The target was an SRPBCC domain-containing protein from Echinicola, and the sequence used may represent just one domain of it. Its binding site combined a helical stretch rich in aromatic side chains with neighbouring strands and loops that carried several acidic groups.

Target sequence: MTSIEHLNPIKASKETVYQALISQEGLGKVWTPKLSVRPEVGAINEFDFDEGYITKMKVLELKDNERVFWECVDSDEEWIGTKISFELIEKDGITDVVLKHYDWRELTDFYRFCNYHWAMFLKRLKEYCEGK

The starting design was a 93-residue minibinder that met this site mainly through its first and fifth helices and the loop after helix 1.

Starting binder: RKRRKKLKLSEEQKQRLYHQMAMGWPNKSEGHRKIFERAIEILEEDPDVDLADELMEKVGIDDYEDEELAKNYDDFVDFMYQFALFLLRKLFR

Co-folded model of the target and the binder:
């Protein structure tokens, strides 16, 4: 199974980064302002990317300040069944965010574009968490 | 370079491409949407465009006047270049 993987350092505590990834406010600034998010396992988080292009992510695991884990249950066809995880590792005031987007059925041109898209997501996450 | 056949995308295909773009650039203004739509139009109308730099030049992002476009202009230009690469790869498969 093929995965997109990123590691990005953020000059913030893992608590700050975790709250950005589980909250309406954080994901609203980092990903899309049209969303419905609940920070609980089993919840279906909804992200509207314009004109009803909805992505639905089931929360599979939340490990306080360490891990956020989602499964895509509705979106573009290529995303359905894929999984997204964020692992947070803090040392000396810097949190490394390890993002994986895996279980892609095939290496497509959209997969390659999403590699860039996730890099930009992590840039926005960094800016949000660092107060930029 | 081998010329590609003139492209004709269905409305469903265009809507999917818009969805895929929107997943990477939410909060689009009318200017952002016009630029995306123009990129698709150029690829349909001009089979000689087969490089991302050529597509970006023909789109003419600098010619659009839009307040939201101006706020994140450099990031949007970079994003549109990557989206142009995606579009062109899709057409040559």
């Amino acid at each position: 199974m093929t995965s997109i993987e990123h590691l990005n350092p953020i000059k913030a505590s893992k608590e700050t980064v975790y709250q950005a990834l589980i909250s309406q406010e954080g994901l609203g600034k980092v990903w899309t302002p049209k969303l419905s998010v609940r920070p609980e396992v089993g919840a279906i988080n909804e992200f509207d990317f314009d004109e009803g292009y909805i992505t639905k992510m089931k929360v599979l695991e939340l490990k306080d300040n360490e891990r956020v884990f989602w499964e895509c249950v509705d979106s573009d066809e290529e995303w359905i069944g894929t999984k997204i995880s964020f692992e947070l590792i803090e040392k000396d005031g810097i949190t490394d965010v390890v993002l994986k987007h895996y279980d892609w059925r095939e290496l497509t041109d959209f997969y390659r574009f999403c590699n860039y898209h996730w890099a930009m997501f992590l840039k926005r996450l960094k800016e949000y968490c660092e107060g930029k | 370079r081998k010329r590609r056949k003139k492209l004709k995308l269905s409305e469903e295909q265009k809507q999917r491409l818009y969805h895929q773009m929107a997943m990477g650039w939410p909060n689009k203004s009318e200017g952002h949407r016009k630029i995306f739509e123009r990129a698709i139009e150029i690829l349909e109308e001009d089979p000689d465009v087969d490089l991302a730099d050529e597509l970006m030049e023909k789109v003419g992002i600098d010619d659009y006047e839009d307040e939201e476009l101006a706020k994140n202009y450099d990031d949007f230009v970079d994003f549109m270049y990557q989206f142009a690469l995606f579009l062109l790869r899709k057409l040559f498969r």

Every structure and binding outcome here was computed, not measured. Each trial made one or two replacements in the running best and was compared with it.

## Trial 1: D75W and D78E

Introducing D75W and D78E into helix 5 gave much looser predicted binding. The binder's Asp75 had formed a salt bridge with the target's Lys123, which tryptophan could only lie against. Glu78 made fuller contact with the target's Tyr116, but the binder's Phe79 lost that ring. The missing charge pair was a plausible cost, though neither replacement was tested alone.

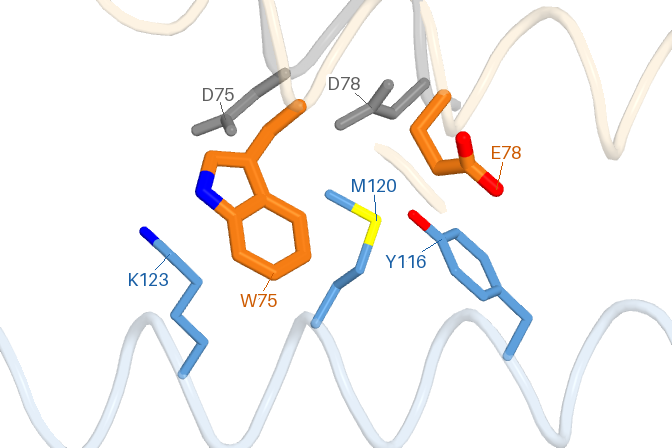
D75W and D78E near the target's Tyr116, Met120 and Lys123, with old side chains in gray, new ones in orange and target residues in blue. Throughout, dashed lines are the polar contacts of just the one model drawn; a bond that most other predictions lack is treated as absent in the text.

## Trial 2: Q20I

Bearing Q20I in helix 1, the binder was predicted to bind less strongly. Isoleucine kept Gln20's contact with the target's Phe110 and added Phe113, but could not hydrogen-bond to its Asp76. The extra nonpolar contact apparently did not repay that loss.

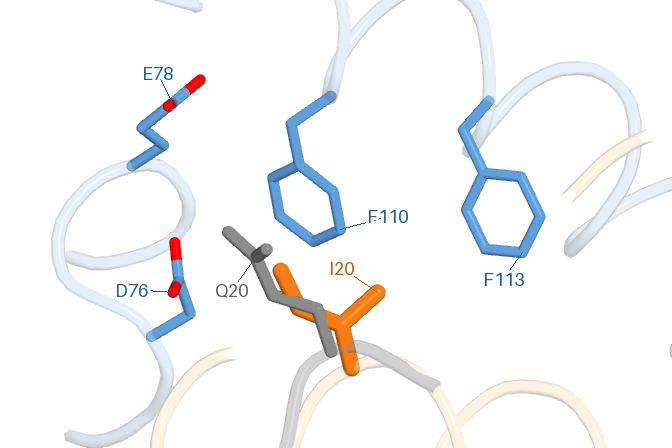
Q20I with the target's Asp76, Glu78, Phe110 and Phe113.

## Trial 3: F79E and F86Y

With F79E and F86Y in helix 5, the modelled interface was worse than that of the running best. Glu79 gained a hydrogen bond to the target's His117 but left Tyr116. Tyr86 touched only the target's Asp109, whereas phenylalanine had also reached Phe110 and Phe113. Both replacements added polarity to an aromatic patch, which probably suited it poorly.

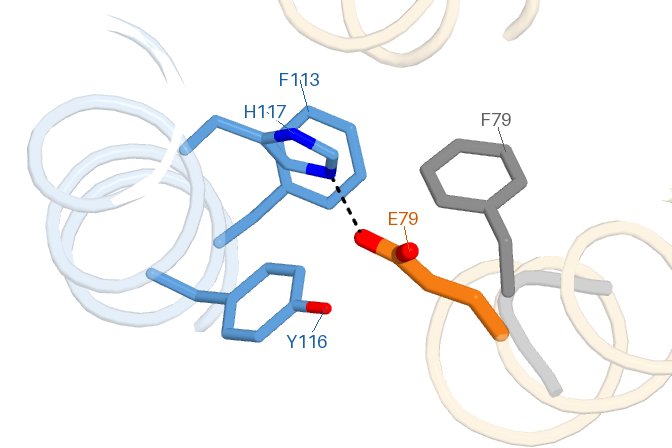
F79E with the target's Phe113, Tyr116 and His117, the old binder laid onto the new pose.

## Trial 4: H19M and Q82D

Adding H19M and Q82D loosened predicted binding sharply. In helix 1, Met19 kept histidine's contact with the target's Tyr53 but lost Asp76. In helix 5, Asp82 still touched the target's Tyr116, now with a shorter, charged side chain. These modest changes did not clearly explain so large a drop.

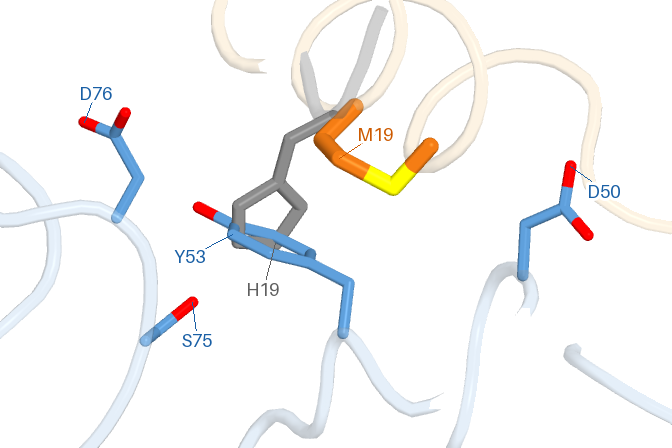
H19M with the target's Asp50, Tyr53, Ser75 and Asp76.

## Trial 5: Q20F and F86Y

Carrying Q20F and F86Y, the binder was expected to bind far less strongly. No reliable bound arrangement emerged, so new contacts could not be read. Phenylalanine could not supply Gln20's hydrogen bond to the target's Asp76, and its bulk may have compounded the problem, but F86Y could also have contributed.

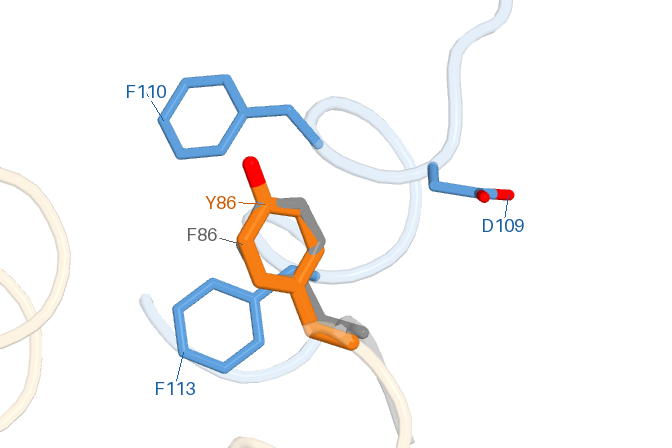
F86Y with the target's Asp109, Phe110 and Phe113.

## Trial 6: D75Y and F79L

The predicted interface for D75Y and F79L was far worse than the running best's. Tyr75 stayed on the target's Met120 but gave up the salt bridge to Lys123. Leu79 touched the target's His117 instead of Phe113 and Tyr116. As in trial 1, a lost charge pair coincided with lost aromatic packing, leaving their shares uncertain.

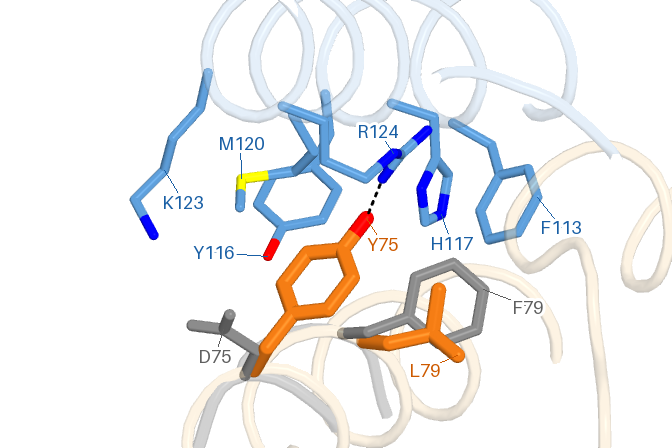
D75Y and F79L with the target's Phe113, Tyr116, His117, Met120, Lys123 and Arg124.

## Trial 7: Q82G and R93E

Introducing Q82G and R93E led to much looser predicted binding. Glycine left no side chain to rest on the target's Tyr116 and may have destabilized helix 5. At the binder's tail, reversing Arg93's charge removed a salt bridge with the target's Asp109, and Glu93 found no lasting partner.

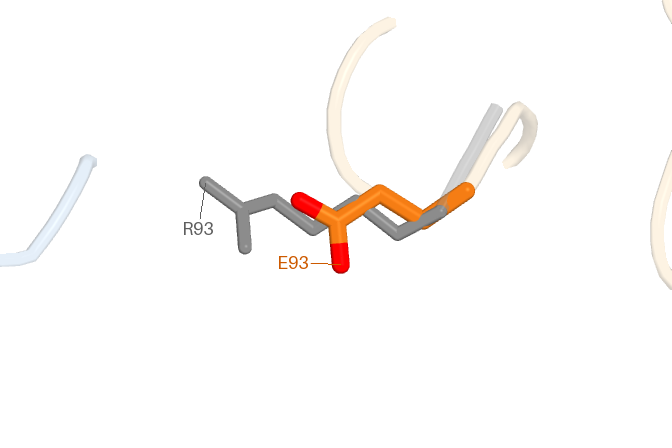
R93E, with the old binder laid onto the new pose and no target residue close enough to draw.

## Trial 8: H19F

With H19F, the binder's predicted strength was about unchanged. Phenylalanine kept histidine's contacts with the target's Tyr53 and Asp76 and added Ile54 and Ser75. Either ring seemed acceptable here, but the broader contact brought no clear gain, and the binder kept His19.

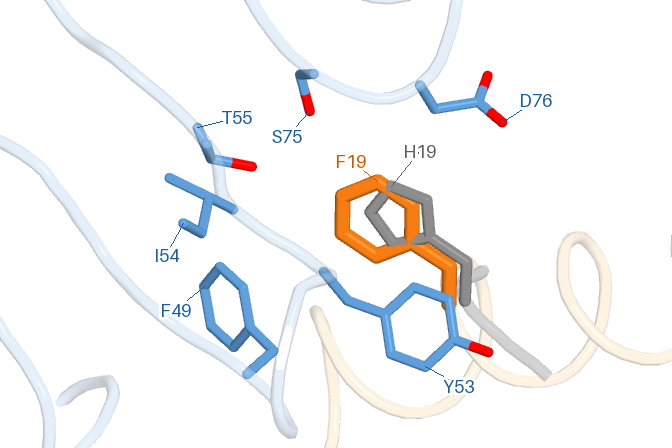
H19F with the target's Phe49, Tyr53, Ile54, Thr55, Ser75 and Asp76.

## Trial 9: F79L and Q82F

For F79L and Q82F, the computed interface was worse than that of the running best. Leu79 retained the target's Phe113 and Tyr116, adding a backbone hydrogen bond to the latter, and Phe82 also rested on Tyr116. Farther away, the binder's Tyr18 lost the target's Tyr53 and its Met23 lost Phe110, so the cost may have been indirect.

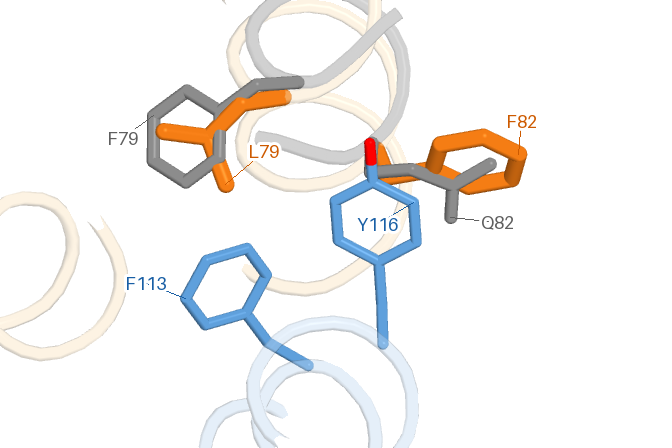
F79L and Q82F with the target's Phe113 and Tyr116.

## Trial 10: Q15E

Introducing Q15E into helix 1 tightened predicted binding. Both glutamine and glutamate only grazed the target's Tyr53, and gains and losses elsewhere offered no clear explanation. The new negative charge may have steadied a helix with several basic residues nearby. Q15E joined the running best.

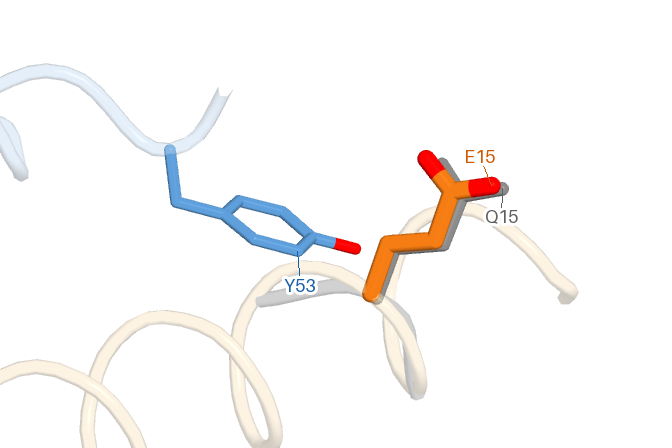
Q15E beside the target's Tyr53.

## Trial 11: P26Y

Bearing P26Y, the binder was predicted to bind much less strongly. Pro26, in the loop after helix 1, had rested on the target's Arg124 in the running best, while the variant yielded no dependable pose. Proline restricts the backbone, so it may have held this loop in a useful shape.

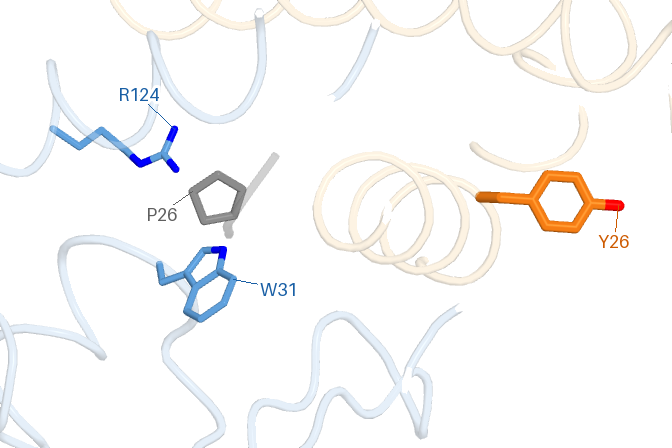
P26Y with the target's Trp31 and Arg124, the variant laid onto the earlier design's pose.

## Trial 12: R16E

The modelled interface for R16E was far worse than the running best's. From helix 1, Arg16 had formed salt bridges with the target's Asp76 and Glu78, whereas glutamate made no lasting contact. Facing this acidic patch, the reversal probably traded attraction for repulsion.

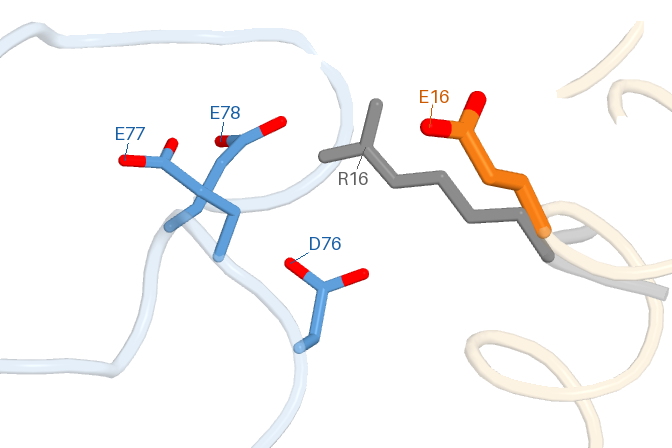
R16E with the target's Asp76, Glu77 and Glu78.

## Trial 13: E15D and Y18F

Making E15D and Y18F in helix 1 left predicted binding roughly steady. Phe18 kept the target's Tyr53 but, lacking a hydroxyl, lost the hydrogen bond to Asp50 that Tyr18 had by now formed. Asp15 gained a hydrogen bond to the target's Tyr53. The effects may have cancelled, and neither replacement was kept.

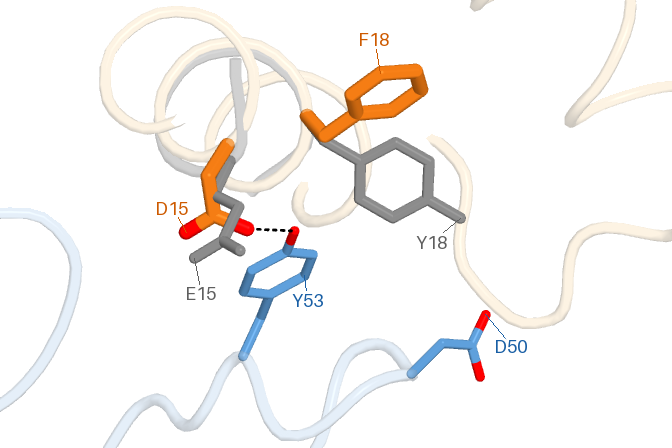
Y18F and E15D with the target's Asp50 and Tyr53.

## Trial 14: H32F and A70E

Carrying H32F in helix 2 and A70E in helix 4, the binder was expected to bind more strongly. Neither position consistently touched the target before or after. The binder's Met23 gained a backbone hydrogen bond to the target's Trp31, and its Lys28 settled against Phe49, perhaps through a subtle adjustment of the fold. Both replacements were carried forward.

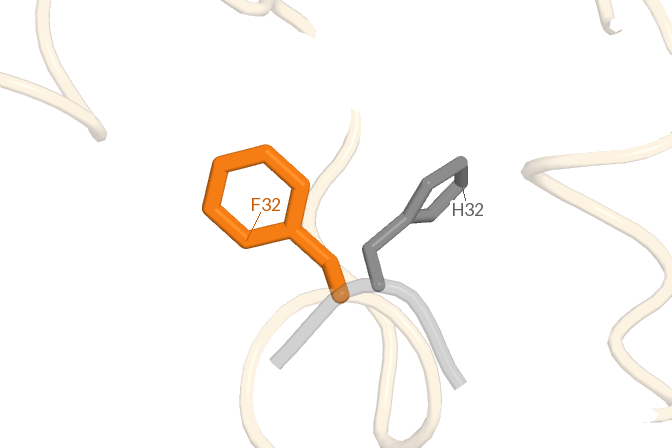
H32F, with no target residue close enough to draw.

## Trial 15: G24Y

For G24Y in helix 1, the predicted interface was far worse than that of the running best. Glycine had hardly reached the target, while tyrosine touched its Trp79, Phe113, Cys114, His117 and Trp118, hydrogen-bonding to the last. However, the binder's Asp75 lost the target's Met120 and its Phe79 lost Tyr116. The large ring may have wedged helix 5 out of place.

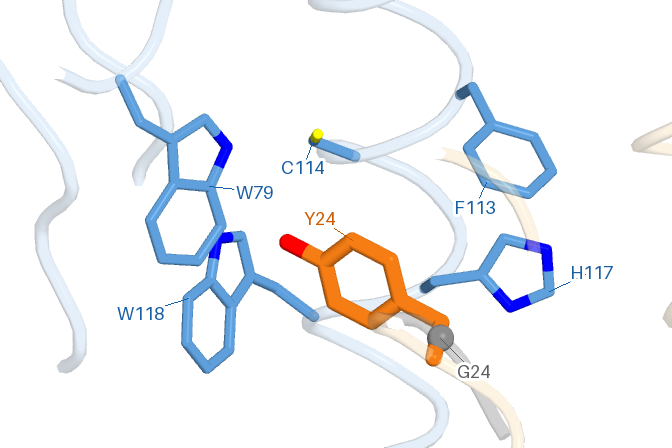
G24Y among the target's Trp79, Phe113, Cys114, His117 and Trp118.

## Trial 16: P26M

Introducing P26M greatly loosened predicted binding. As with tyrosine, no trustworthy complex emerged once the binder's Pro26 was gone from beside the target's Arg124. Similar results from a flexible chain and an aromatic ring suggested that proline's compact, rigid shape mattered.

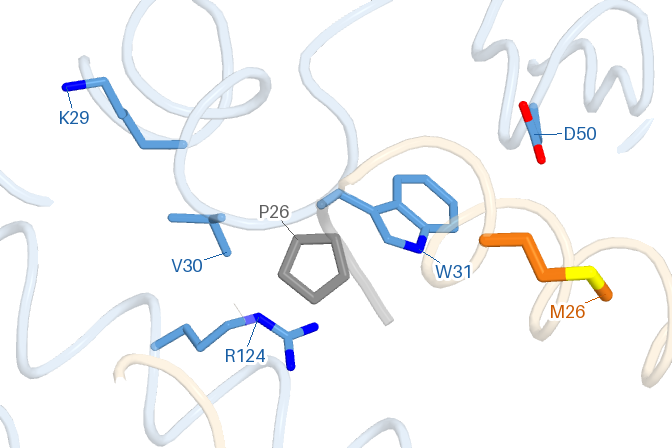
P26M with the target's Lys29, Val30, Trp31, Asp50 and Arg124, the variant laid onto the earlier design's pose.

## Trial 17: Y18Q

With Y18Q, the binder was predicted to bind far less strongly. Glutamine preserved the hydrogen bond to the target's Asp50 but lost tyrosine's packing against Asp50 and Tyr53. Taken with trial 13, this suggested that the ring mattered more than the hydrogen bond.

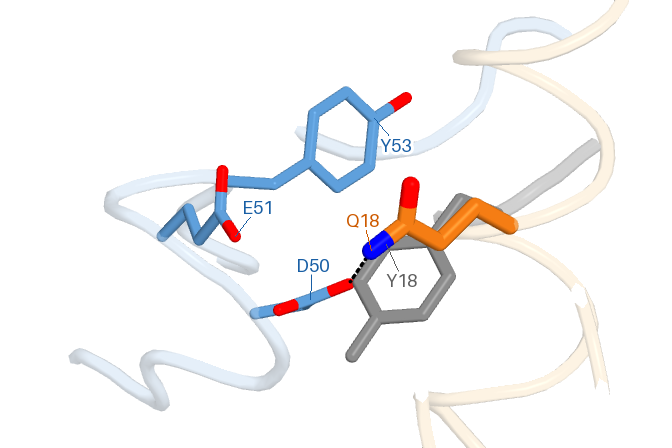
Y18Q with the target's Asp50, Glu51 and Tyr53.

## Trial 18: G24T and E65I

The computed interface for G24T and E65I was better than the running best's. Thr24 nestled against the target's Phe113 and His117 without the losses that tyrosine had caused. Position 65, in a binder loop, had no stable target contact either way. Threonine's modest size offered the more direct explanation, though it was not tested alone. Both replacements were kept.

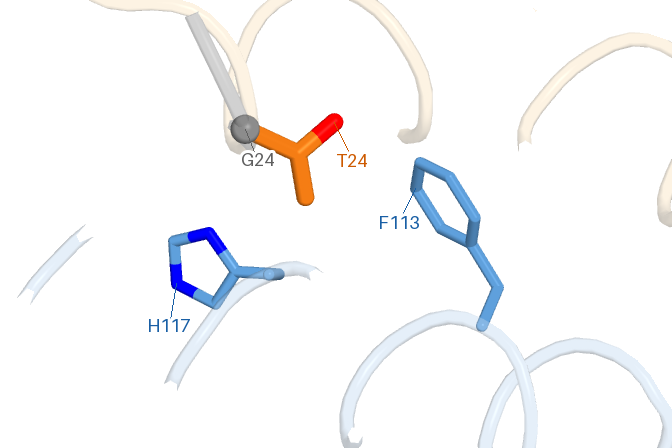
G24T with the target's Phe113 and His117.

## Trial 19: Y18F and A22K

Introducing Y18F and A22K into helix 1 gave much looser predicted binding. Phe18 again lost the target's Asp50. Lys22 formed a salt bridge with that residue and added Tyr53 to alanine's contact with Phe49, but the binder's Lys28 lost its hold on Phe49. Since Y18F had been tolerated alongside E15D, crowding by lysine was a plausible but unproven cause.

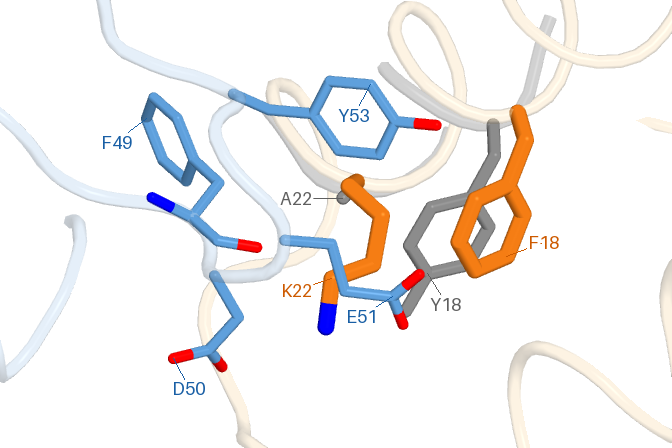
A22K and Y18F with the target's Phe49, Asp50, Glu51 and Tyr53.

## What the target wants

The best design came from trial 18 and carried Q15E, G24T, H32F, E65I and A70E. It was predicted to bind far better than the start, with a confidently modelled interface.

Final binder: RKRRKKLKLSEEQKERLYHQMAMTWPNKSEGFRKIFERAIEILEEDPDVDLADELMEKVGIDDYIDEELEKNYDDFVDFMYQFALFLLRKLFR

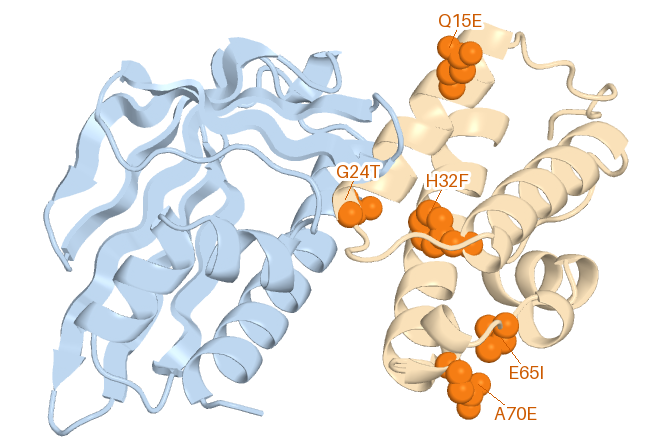
The final complex, with the target in pale blue, the binder in pale orange and side chains that differ from the start as orange spheres.

On helix 1, the predictions favor a positive Arg16 facing the target's Asp76 and Glu78, and a hydrogen-bonding Gln20 beside Asp76. They favor rings at binder positions 18 and 19 against the target's Tyr53, and small side chains at 22 and 24. The binder's Met23, never varied, lay against the target's Phe49, Trp79 and Phe110. In the following loop, proline was preferred at 26.

On helix 5, they favor keeping Phe79, Gln82 and Phe86, together with the untested Phe83, against the target's aromatic patch of Phe110, Phe113 and Tyr116, and Asp75 paired with its Lys123. That evidence came from paired replacements, so individual roles remained less certain.

The predictions argue against breaking those charge pairs, replacing Pro26, removing the ring at 18 or putting a bulky residue at 24. Extra contacts often came with worse outcomes, while the retained replacements either sat at the edge of the interface, lay outside it or added only a small side chain within it.